Designing an antibody against a Thioclava spike base protein

The starting design is an antibody Fv modelled against a spike base protein of the RCAP_Rcc01079 family, from an unclassified Thioclava. The target sequence may be just one domain of that protein.

Target: MADDYHGITSLTGPALNGFAIAPDDDADLAQVTRGIYLGQGGDLRVTLAGGQTVTFSNIAAGGIHGLRIRRVWASGTTATEMVGLY

Starting design: VH: QVQLVESGGNVVQPGRSLRLSCTASGFTFSNYFMHWVRQAPDKGLEWVAIINPDGELQFYADSVKGRFTISRDNSKDTLYLQMNSLRAEDTAVYYCAKVLVVGNYIYGMDVWGQGTTVTVSS VL: DIQMTQSPSTLSASVGDRVTITCRASQSIHRSLAWYQQKPGKAPKLLIYKASKLQSGVPSRFSGSGSGTEFTLTISGLQPDDFATYYCQQYFDGYTFGQGTKVEIK

The two are predicted to dock like this:
């Protein structure tokens, strides 16, 4: 089941995997997210898969934000306890 | 142990197409971003394209956009470069390269193949 | 595009010398920079990533420094194995290489 499922996963489907994110100004994530969870809200500065760098002010904690994130910046990010989903 | 082997380089006329392959072994291919990089005779390195682990996202150098397509088949541990509308300036050794991963981040290119030679001439 | 300019293009040095190669970015790339060594007929070899982090298996005589727009690769105590061409490469936005610096034996 698990091995066969890898080959059938929809590109538009829900995330299958998660990882802890530590913001870093100097490198892209090893996986481009489909969503991000925040344990504590605040500002979130990211580069999206489309190449744009944006800052979300006062982004809410406790939910999943459907963002395709390539990089989470340490500078400009005050949100914490992040989980990337992909 | 970790190895990349390119193939498919050839001599072709301008305007023709060519497909390069890069077979990976010794690591879990489907976990890694992969690059193509080229080097014209007696010239420096030029980045060509990158593809993400699941193959969903691709990015290209401006010099090849619209003509080249990077793709992968994770069931065969193989990376591809489809090169259409070839020009004399595409003449180069083409390398595939694996991205270095440290923690949850990517950096430079830590493993390279031996290269395959593409010559575009009349 | 972020342009990467290396200097010098060629440098002659003797075994034991300290050599310094510079790389300048056309805009800030923070520390998203790698250095590679390439010998004739061979694929490049990664030396340094994140501007200053030494890749596994690379001799400690290699070191990198810099951030923003100015970067250096230093070889302290040049060895015969170090005569090669060196490239910097940014991975901040795109993946642009510098034009290379050839280190030749004097």
């Amino acid at each position: 089941m698990a091995d066969d499922y890898h080959g059938i996963t929809s590109l538009t489907g829900p995330a299958l995997n998660g990882f802890a994110i530590a913001p870093d100004d100097d490198a892209d994530l090893a996986q481009v997210t489909r969503g991000i969870y925040l344990g504590q809200g605040g500002d979130l500065r990211v580069t999206l898969a489309g190449g744009q760098t944006v800052t979300f002010s006062n982004i809410a904690a406790g939910g999943i934000h459907g963002l395709r994130i390539r990089r989470v910046w340490a500078s400009g990010t005050t949100a914490t306890e992040m989980v990337g989903l992909y | 142990q970790v190895q990349l082997v390119e193939s498919g380089g050839n001599v072709v006329q301008p305007g023709r197409s060519l497909r390069l392959s890069c077979t990976a072994s010794g690591f879990t291919f489907s976990n890694y971003f992969m690059h193509w990089v080229r080097q014209a005779p007696d010239k420096g390195l030029e980045w060509v394209a990158i593809i993400n682990p699941d193959g969903e996202l691709q990015f290209y150098a401006d010099s090849v956009k619209g003509r080249f397509t990077i793709s992968r088949d994770n069931s065969k541990d193989t990376l591809y470069l489809q090169m259409n509308s070839l020009r004399a300036e595409d003449t180069a050794v083409y390398y595939c390269a694996k991205v270095l991963v440290v923690g949850n981040y990517i950096y430079g290119m830590d493993v390279w193949g031996q290269g395959t030679t593409v010559t575009v001439s009349s | 595009d972020i342009q990467m300019t290396q200097s010098p293009s060629t440098l002659s040095a003797s075994v034991g010398d300290r050599v310094t190669i510079t790389c300048r970015a056309s805009q800030s790339i923070h520390r998203s920079l790698a250095w590679y060594q390439q010998k004739p007929g061979k694929a490049p070899k990664l030396l340094i990533y994140k501007a200053s982090k030494l890749q596994s298996g690379v001799p400690s005589r290699f070191s990198g420094s810099g951030s923003g727009t100015e970067f250096t690769l230093t070889i302290s105590g040049l060895q015969p194995d170090d005569f090669a061409t060196y490239y910097c490469q940014q991975y901040f936005d795109g993946y642009t290489f510098g034009q290379g610096t050839k280190v030749e034996i004097k």

Residues are numbered sequentially along each chain, not by an antibody scheme. The heavy-chain CDR3 loop lies along the target between F19 and A30, while heavy-chain CDR1 and CDR2 meet target A30 to V32 and the arginines R34 and R68. The light chain faces target D24, D26 and W73. All structures and binding effects here are computed rather than measured, so they may be mistaken.

1. Heavy-chain N104 rests against target F19 and hydrogen-bonds to the backbone of target A20 and A30. What does N104V do? Prediction: the substitution is neutral, and the starting design remains the current lead. Valine gives up the A20 bond but keeps the F19 contact and the backbone pairing with A30, which suggests that the lost bond is dispensable.

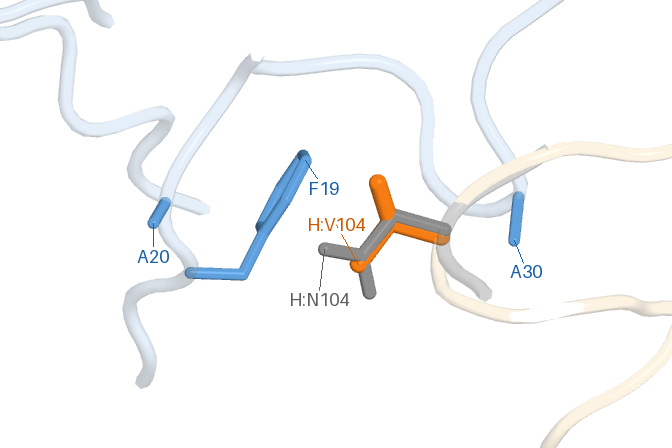
Heavy-chain N104V beside target F19, A20 and A30, with the old side chain in gray, the new one in orange and target residues in blue. Only one of the repeated predictions is pictured each time, with dashes for its possible hydrogen bonds; some don't hold up in repeat predictions, and the text doesn't count them.

2. Heavy-chain N31 only grazes target Q31. Does adding a negative charge with N31E matter? Prediction: modelled binding is about the same, and the mutant is not kept. Glutamate also just skims Q31, probably too far out on the rim to contribute.

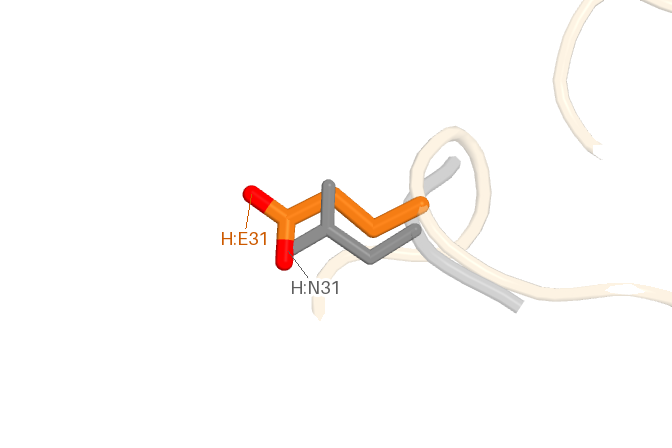
Heavy-chain N31E, with no target residue near enough to be drawn.

3. Light-chain F92 lies against target W73. What happens when F92E trades its ring for an acid? Prediction: the modelled interface improves, and this mutant becomes the current lead. Glutamate still meets W73, forms a salt bridge with target R71 and hydrogen-bonds through its own backbone to target R70. These polar contacts plausibly suit an arginine-rich patch better than ring packing alone.

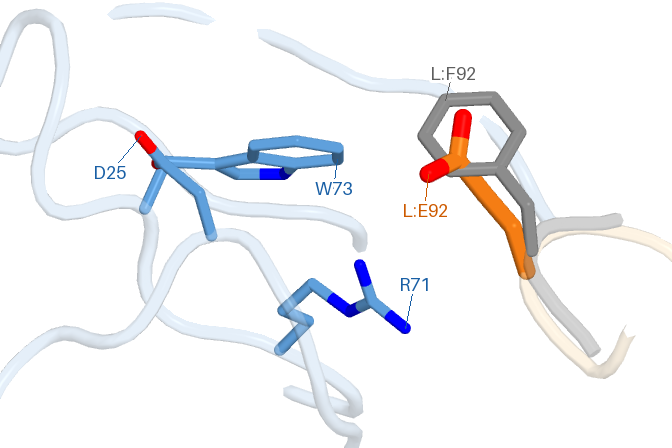
Light-chain F92E with target D25, R71 and W73.

4. In the new lead, heavy-chain N31 still brushes target Q31. How does N31E fare in this background? Prediction: it is again neutral and is left out. The glutamate gains nothing beyond the same faint contact.

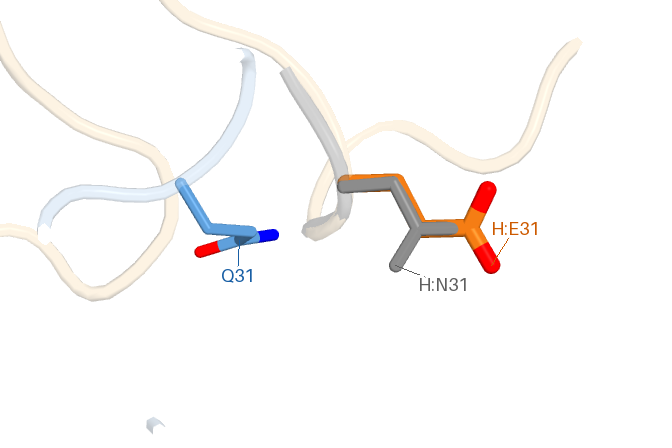
Heavy-chain N31E with target Q31.

5. Light-chain S32 hydrogen-bonds to target R71 and to the backbone of target D26. What is the effect of S32G? Prediction: the mutant is a poorer predicted binder, so serine stays. Glycine makes neither bond and scarcely reaches D26. Heavy-chain V101 picks up a contact with target A30, but this apparently cannot make up for the missing hydroxyl.

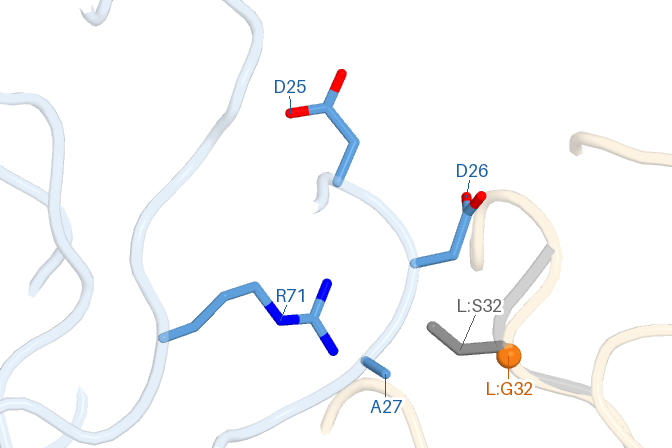
Light-chain S32G with target D25, D26, A27 and R71.

6. Heavy-chain F59 makes a glancing contact with target A49. What comes of F59L? Prediction: computed binding hardly moves, and the current lead stands. Leucine has no consistent contact with the target, so the ring was probably adding little.

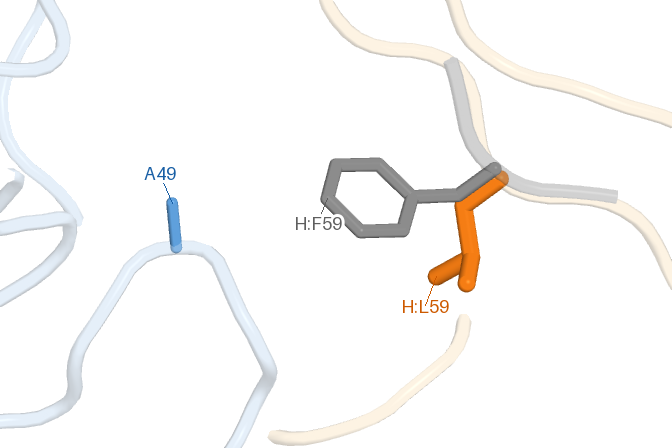
Heavy-chain F59L with target A49.

7. Heavy-chain F33 sits against target A30 and V32. How does the same exchange, F33L, play out here? Prediction: it is strongly deleterious and is discarded. The mutant has no reliable modelled position on the target, so its contacts cannot be interpreted. One possibility is that leucine cannot cover this small hydrophobic patch as the broad ring does.

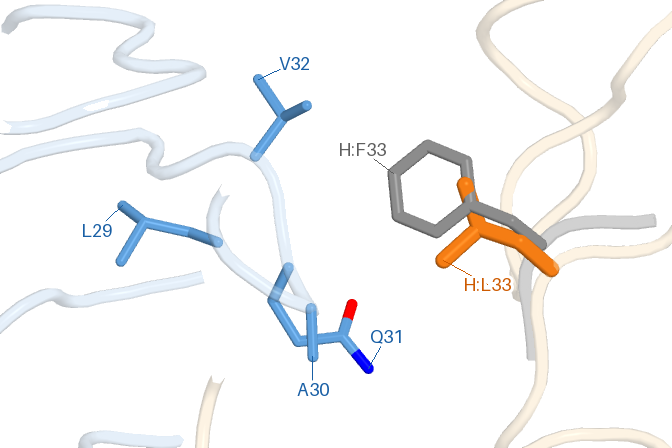
Heavy-chain F33L with target L29, A30, Q31 and V32.

8. Heavy-chain Y105 hydrogen-bonds to the backbone of target A22 and nestles among target D24, A27 and L29. What does Y105H change? Prediction: the mutant is a better predicted binder and takes over as the current lead. Histidine preserves all of those contacts and also packs against A22. Its shorter side chain may fit the site more snugly while still offering a hydrogen-bonding group.

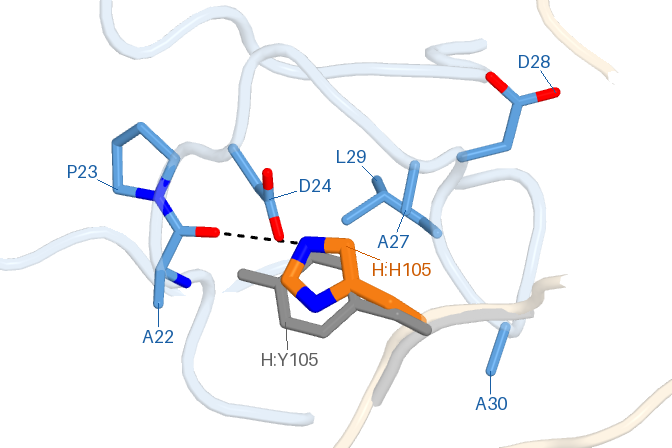
Heavy-chain Y105H among target residues including A22, D24, A27 and L29.

9. Heavy-chain N104 still contacts target F19, A20 and A30. With histidine next door, what does N104V do now? Prediction: modelled binding is essentially unchanged, and asparagine is retained. Once more valine loses only the A20 hydrogen bond, keeping the F19 packing and the backbone bond to A30.

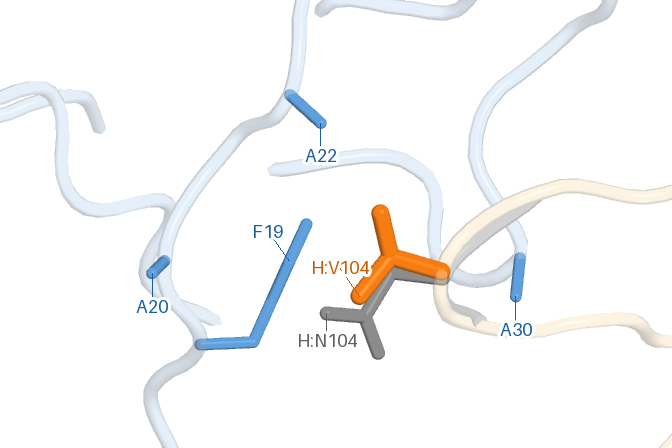
Heavy-chain N104V with target F19, A20, A22 and A30.

10. Heavy-chain F33 continues to cover target A30 and V32. How does the current lead respond to F33L? Prediction: the modelled interface deteriorates sharply, and phenylalanine stays. Leucine only brushes A30, and heavy-chain P53 loses its contact with target Q31. The ring may therefore both fill its own site and help seat the neighbouring loop.

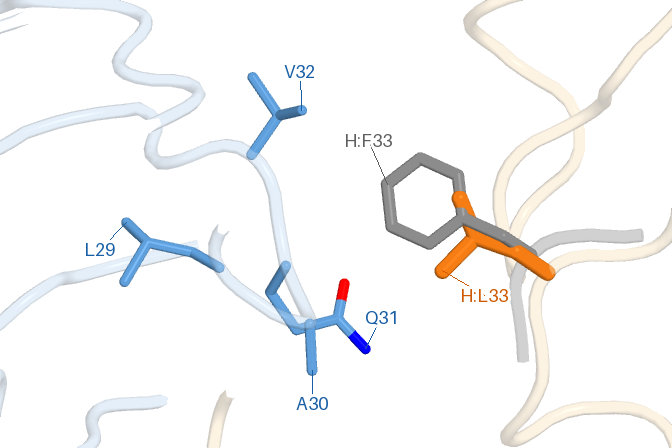
Heavy-chain F33L alongside target L29, A30, Q31 and V32.

11. Light-chain H30 leans on target W73. What follows from H30N? Prediction: the substitution is expected to destabilize the complex and is dropped. Asparagine makes only faint contacts with target D25, D26 and W73. A small amide is probably a poorer partner for tryptophan than the flat histidine ring.

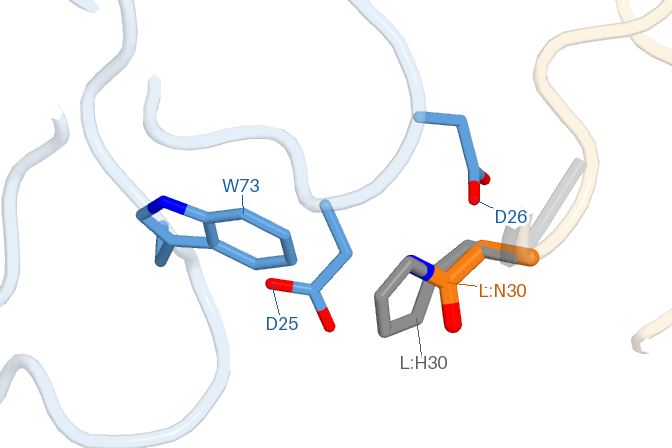
Light-chain H30N with target D25, D26 and W73.

12. Heavy-chain H105 bonds to the backbone of target A22 and packs with target A22, D24, A27 and L29. What about the larger ring of H105W? Prediction: computed binding is weaker, so histidine remains. Tryptophan keeps the packing with A22, D24 and A27 but loses L29 and the hydrogen bond, while light-chain H30 gains a contact with target D25. The site seems to reward a well-placed polar group more than bulk.

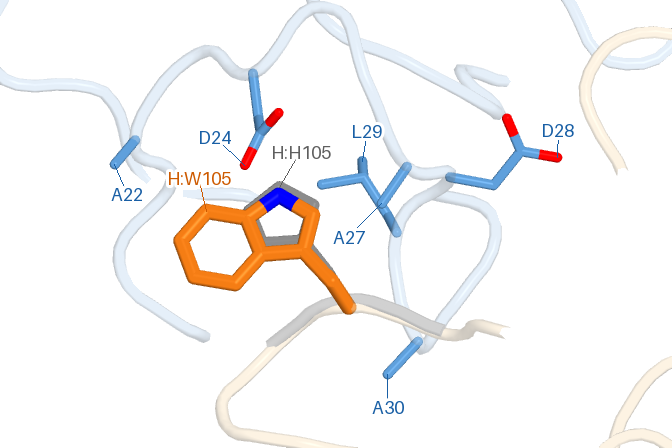
Heavy-chain H105W among target residues including A22, D24, A27 and L29.

13. Light-chain E92 forms a salt bridge with target R71. Where does E92P leave the design? Prediction: the change is neutral, and glutamate is carried forward. Proline has no salt bridge, but its backbone hydrogen-bonds to target R70, as glutamate's did in mutant 3. The earlier gain may thus owe less to charge than to removing phenylalanine or allowing that backbone contact.

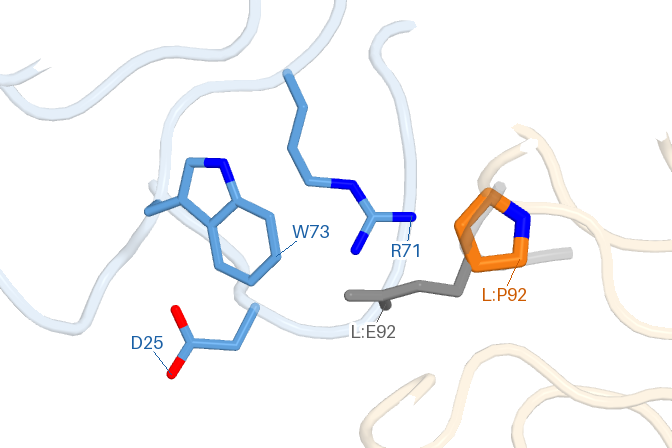
Light-chain E92P with target D25, R71 and W73.

14. Heavy-chain N31 lies at the fringe of target A30 and Q31. Does an aromatic side chain, N31Y, make a difference? Prediction: the mutant is about as good a predicted binder as the current lead and is not adopted. Tyrosine merely grazes Q31, as glutamate did, consistent with a peripheral position.

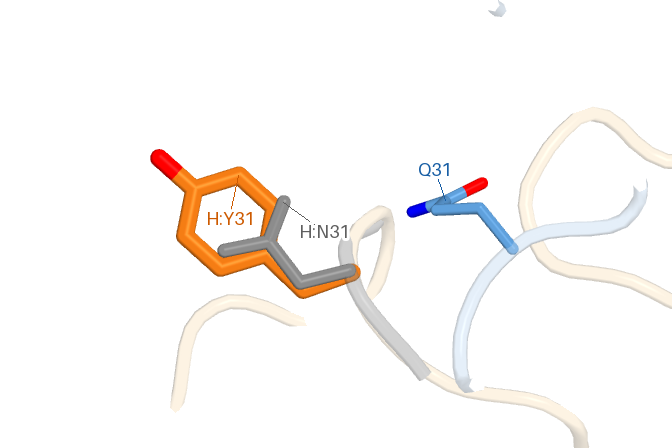
Heavy-chain N31Y with target Q31.

15. Heavy-chain D54 pairs with target R34 in a salt bridge. What is the result of D54V? Prediction: it is deleterious, and aspartate is kept. Valine finds no lasting contact with the target. Losing the charge pair, with no packing gained in return, is the likely cause.

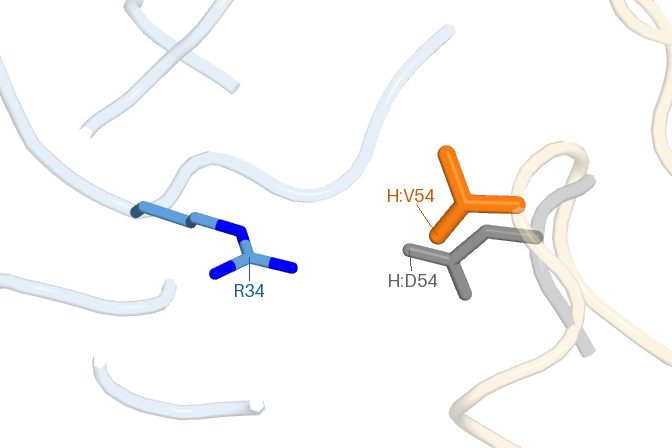
Heavy-chain D54V with target R34.

16. Light-chain D93 only just reaches target R70. What does removing its charge with D93S do? Prediction: modelled binding holds level, and the current lead is unchanged. Serine makes no consistent target contact, suggesting that the aspartate contributes little despite the nearby arginine.

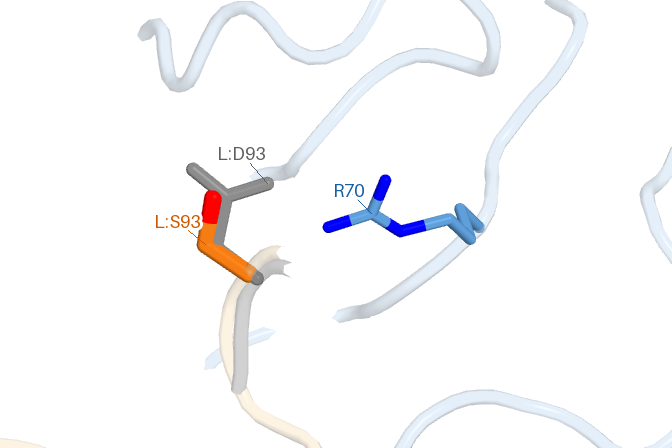
Light-chain D93S with target R70.

17. Light-chain Y91 lightly contacts target D26 and R71. How does Y91R fare? Prediction: computed binding is stronger, and the mutant becomes the current lead. Arginine has only a marginal contact with target R71, so the contacts do not explain the gain.

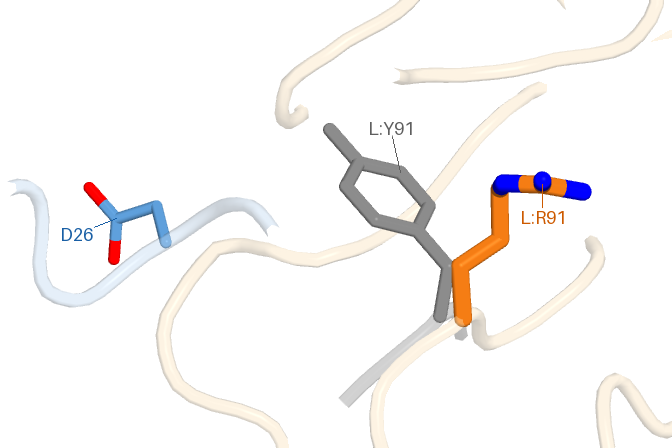
Light-chain Y91R with target D26.

The best design overall is mutant 17, which combines heavy-chain Y105H with light-chain Y91R and F92E. It is a far better predicted binder than the starting design, and its interface is modelled with confidence.

Final design: VH: QVQLVESGGNVVQPGRSLRLSCTASGFTFSNYFMHWVRQAPDKGLEWVAIINPDGELQFYADSVKGRFTISRDNSKDTLYLQMNSLRAEDTAVYYCAKVLVVGNHIYGMDVWGQGTTVTVSS VL: DIQMTQSPSTLSASVGDRVTITCRASQSIHRSLAWYQQKPGKAPKLLIYKASKLQSGVPSRFSGSGSGTEFTLTISGLQPDDFATYYCQQREDGYTFGQGTKVEIK

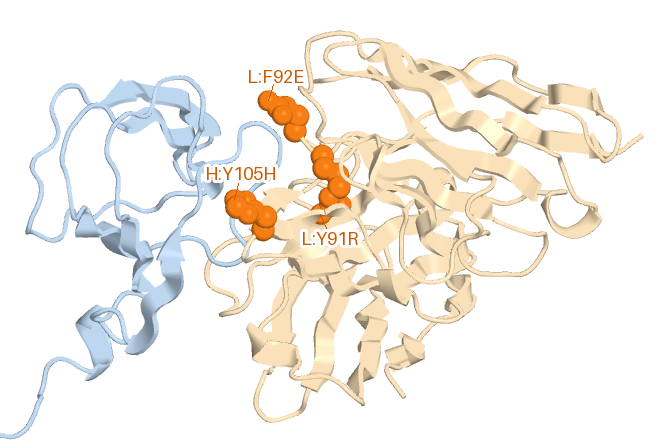
The whole final complex, with the target in pale blue, the binder in pale orange and the side chains that differ from the start as orange spheres.

What does this target want from a binder? On the heavy chain, the predictions favor phenylalanine at 33 over target A30, a compact hydrogen-bonding ring at 105 beside target A22, and an acid at 54 to meet target R34. On the light chain, they favor histidine at 30 against target W73 and serine at 32 to bond with target D26 and R71. Light-chain 92 does better with glutamate than with phenylalanine, and proline serves about as well. Arginine is preferred to tyrosine at light-chain 91, for reasons that remain unclear.

The modelled interface also includes backbone bonds from heavy-chain N104 and I106 to target A30 and D28. Salt bridges join heavy-chain E56 to target R34 and R68, and light-chain R31 and K50 to target D26 and D24, though no mutant tests these bonds or bridges. Heavy-chain 31, 59 and 104 and light-chain 93 tolerate the substitutions tried, without predicted benefit.

The predictions argue most strongly against leucine at heavy-chain 33. They also disfavor tryptophan at heavy-chain 105, and losing the acid at heavy-chain 54, the ring at light-chain 30 or the hydroxyl at light-chain 32.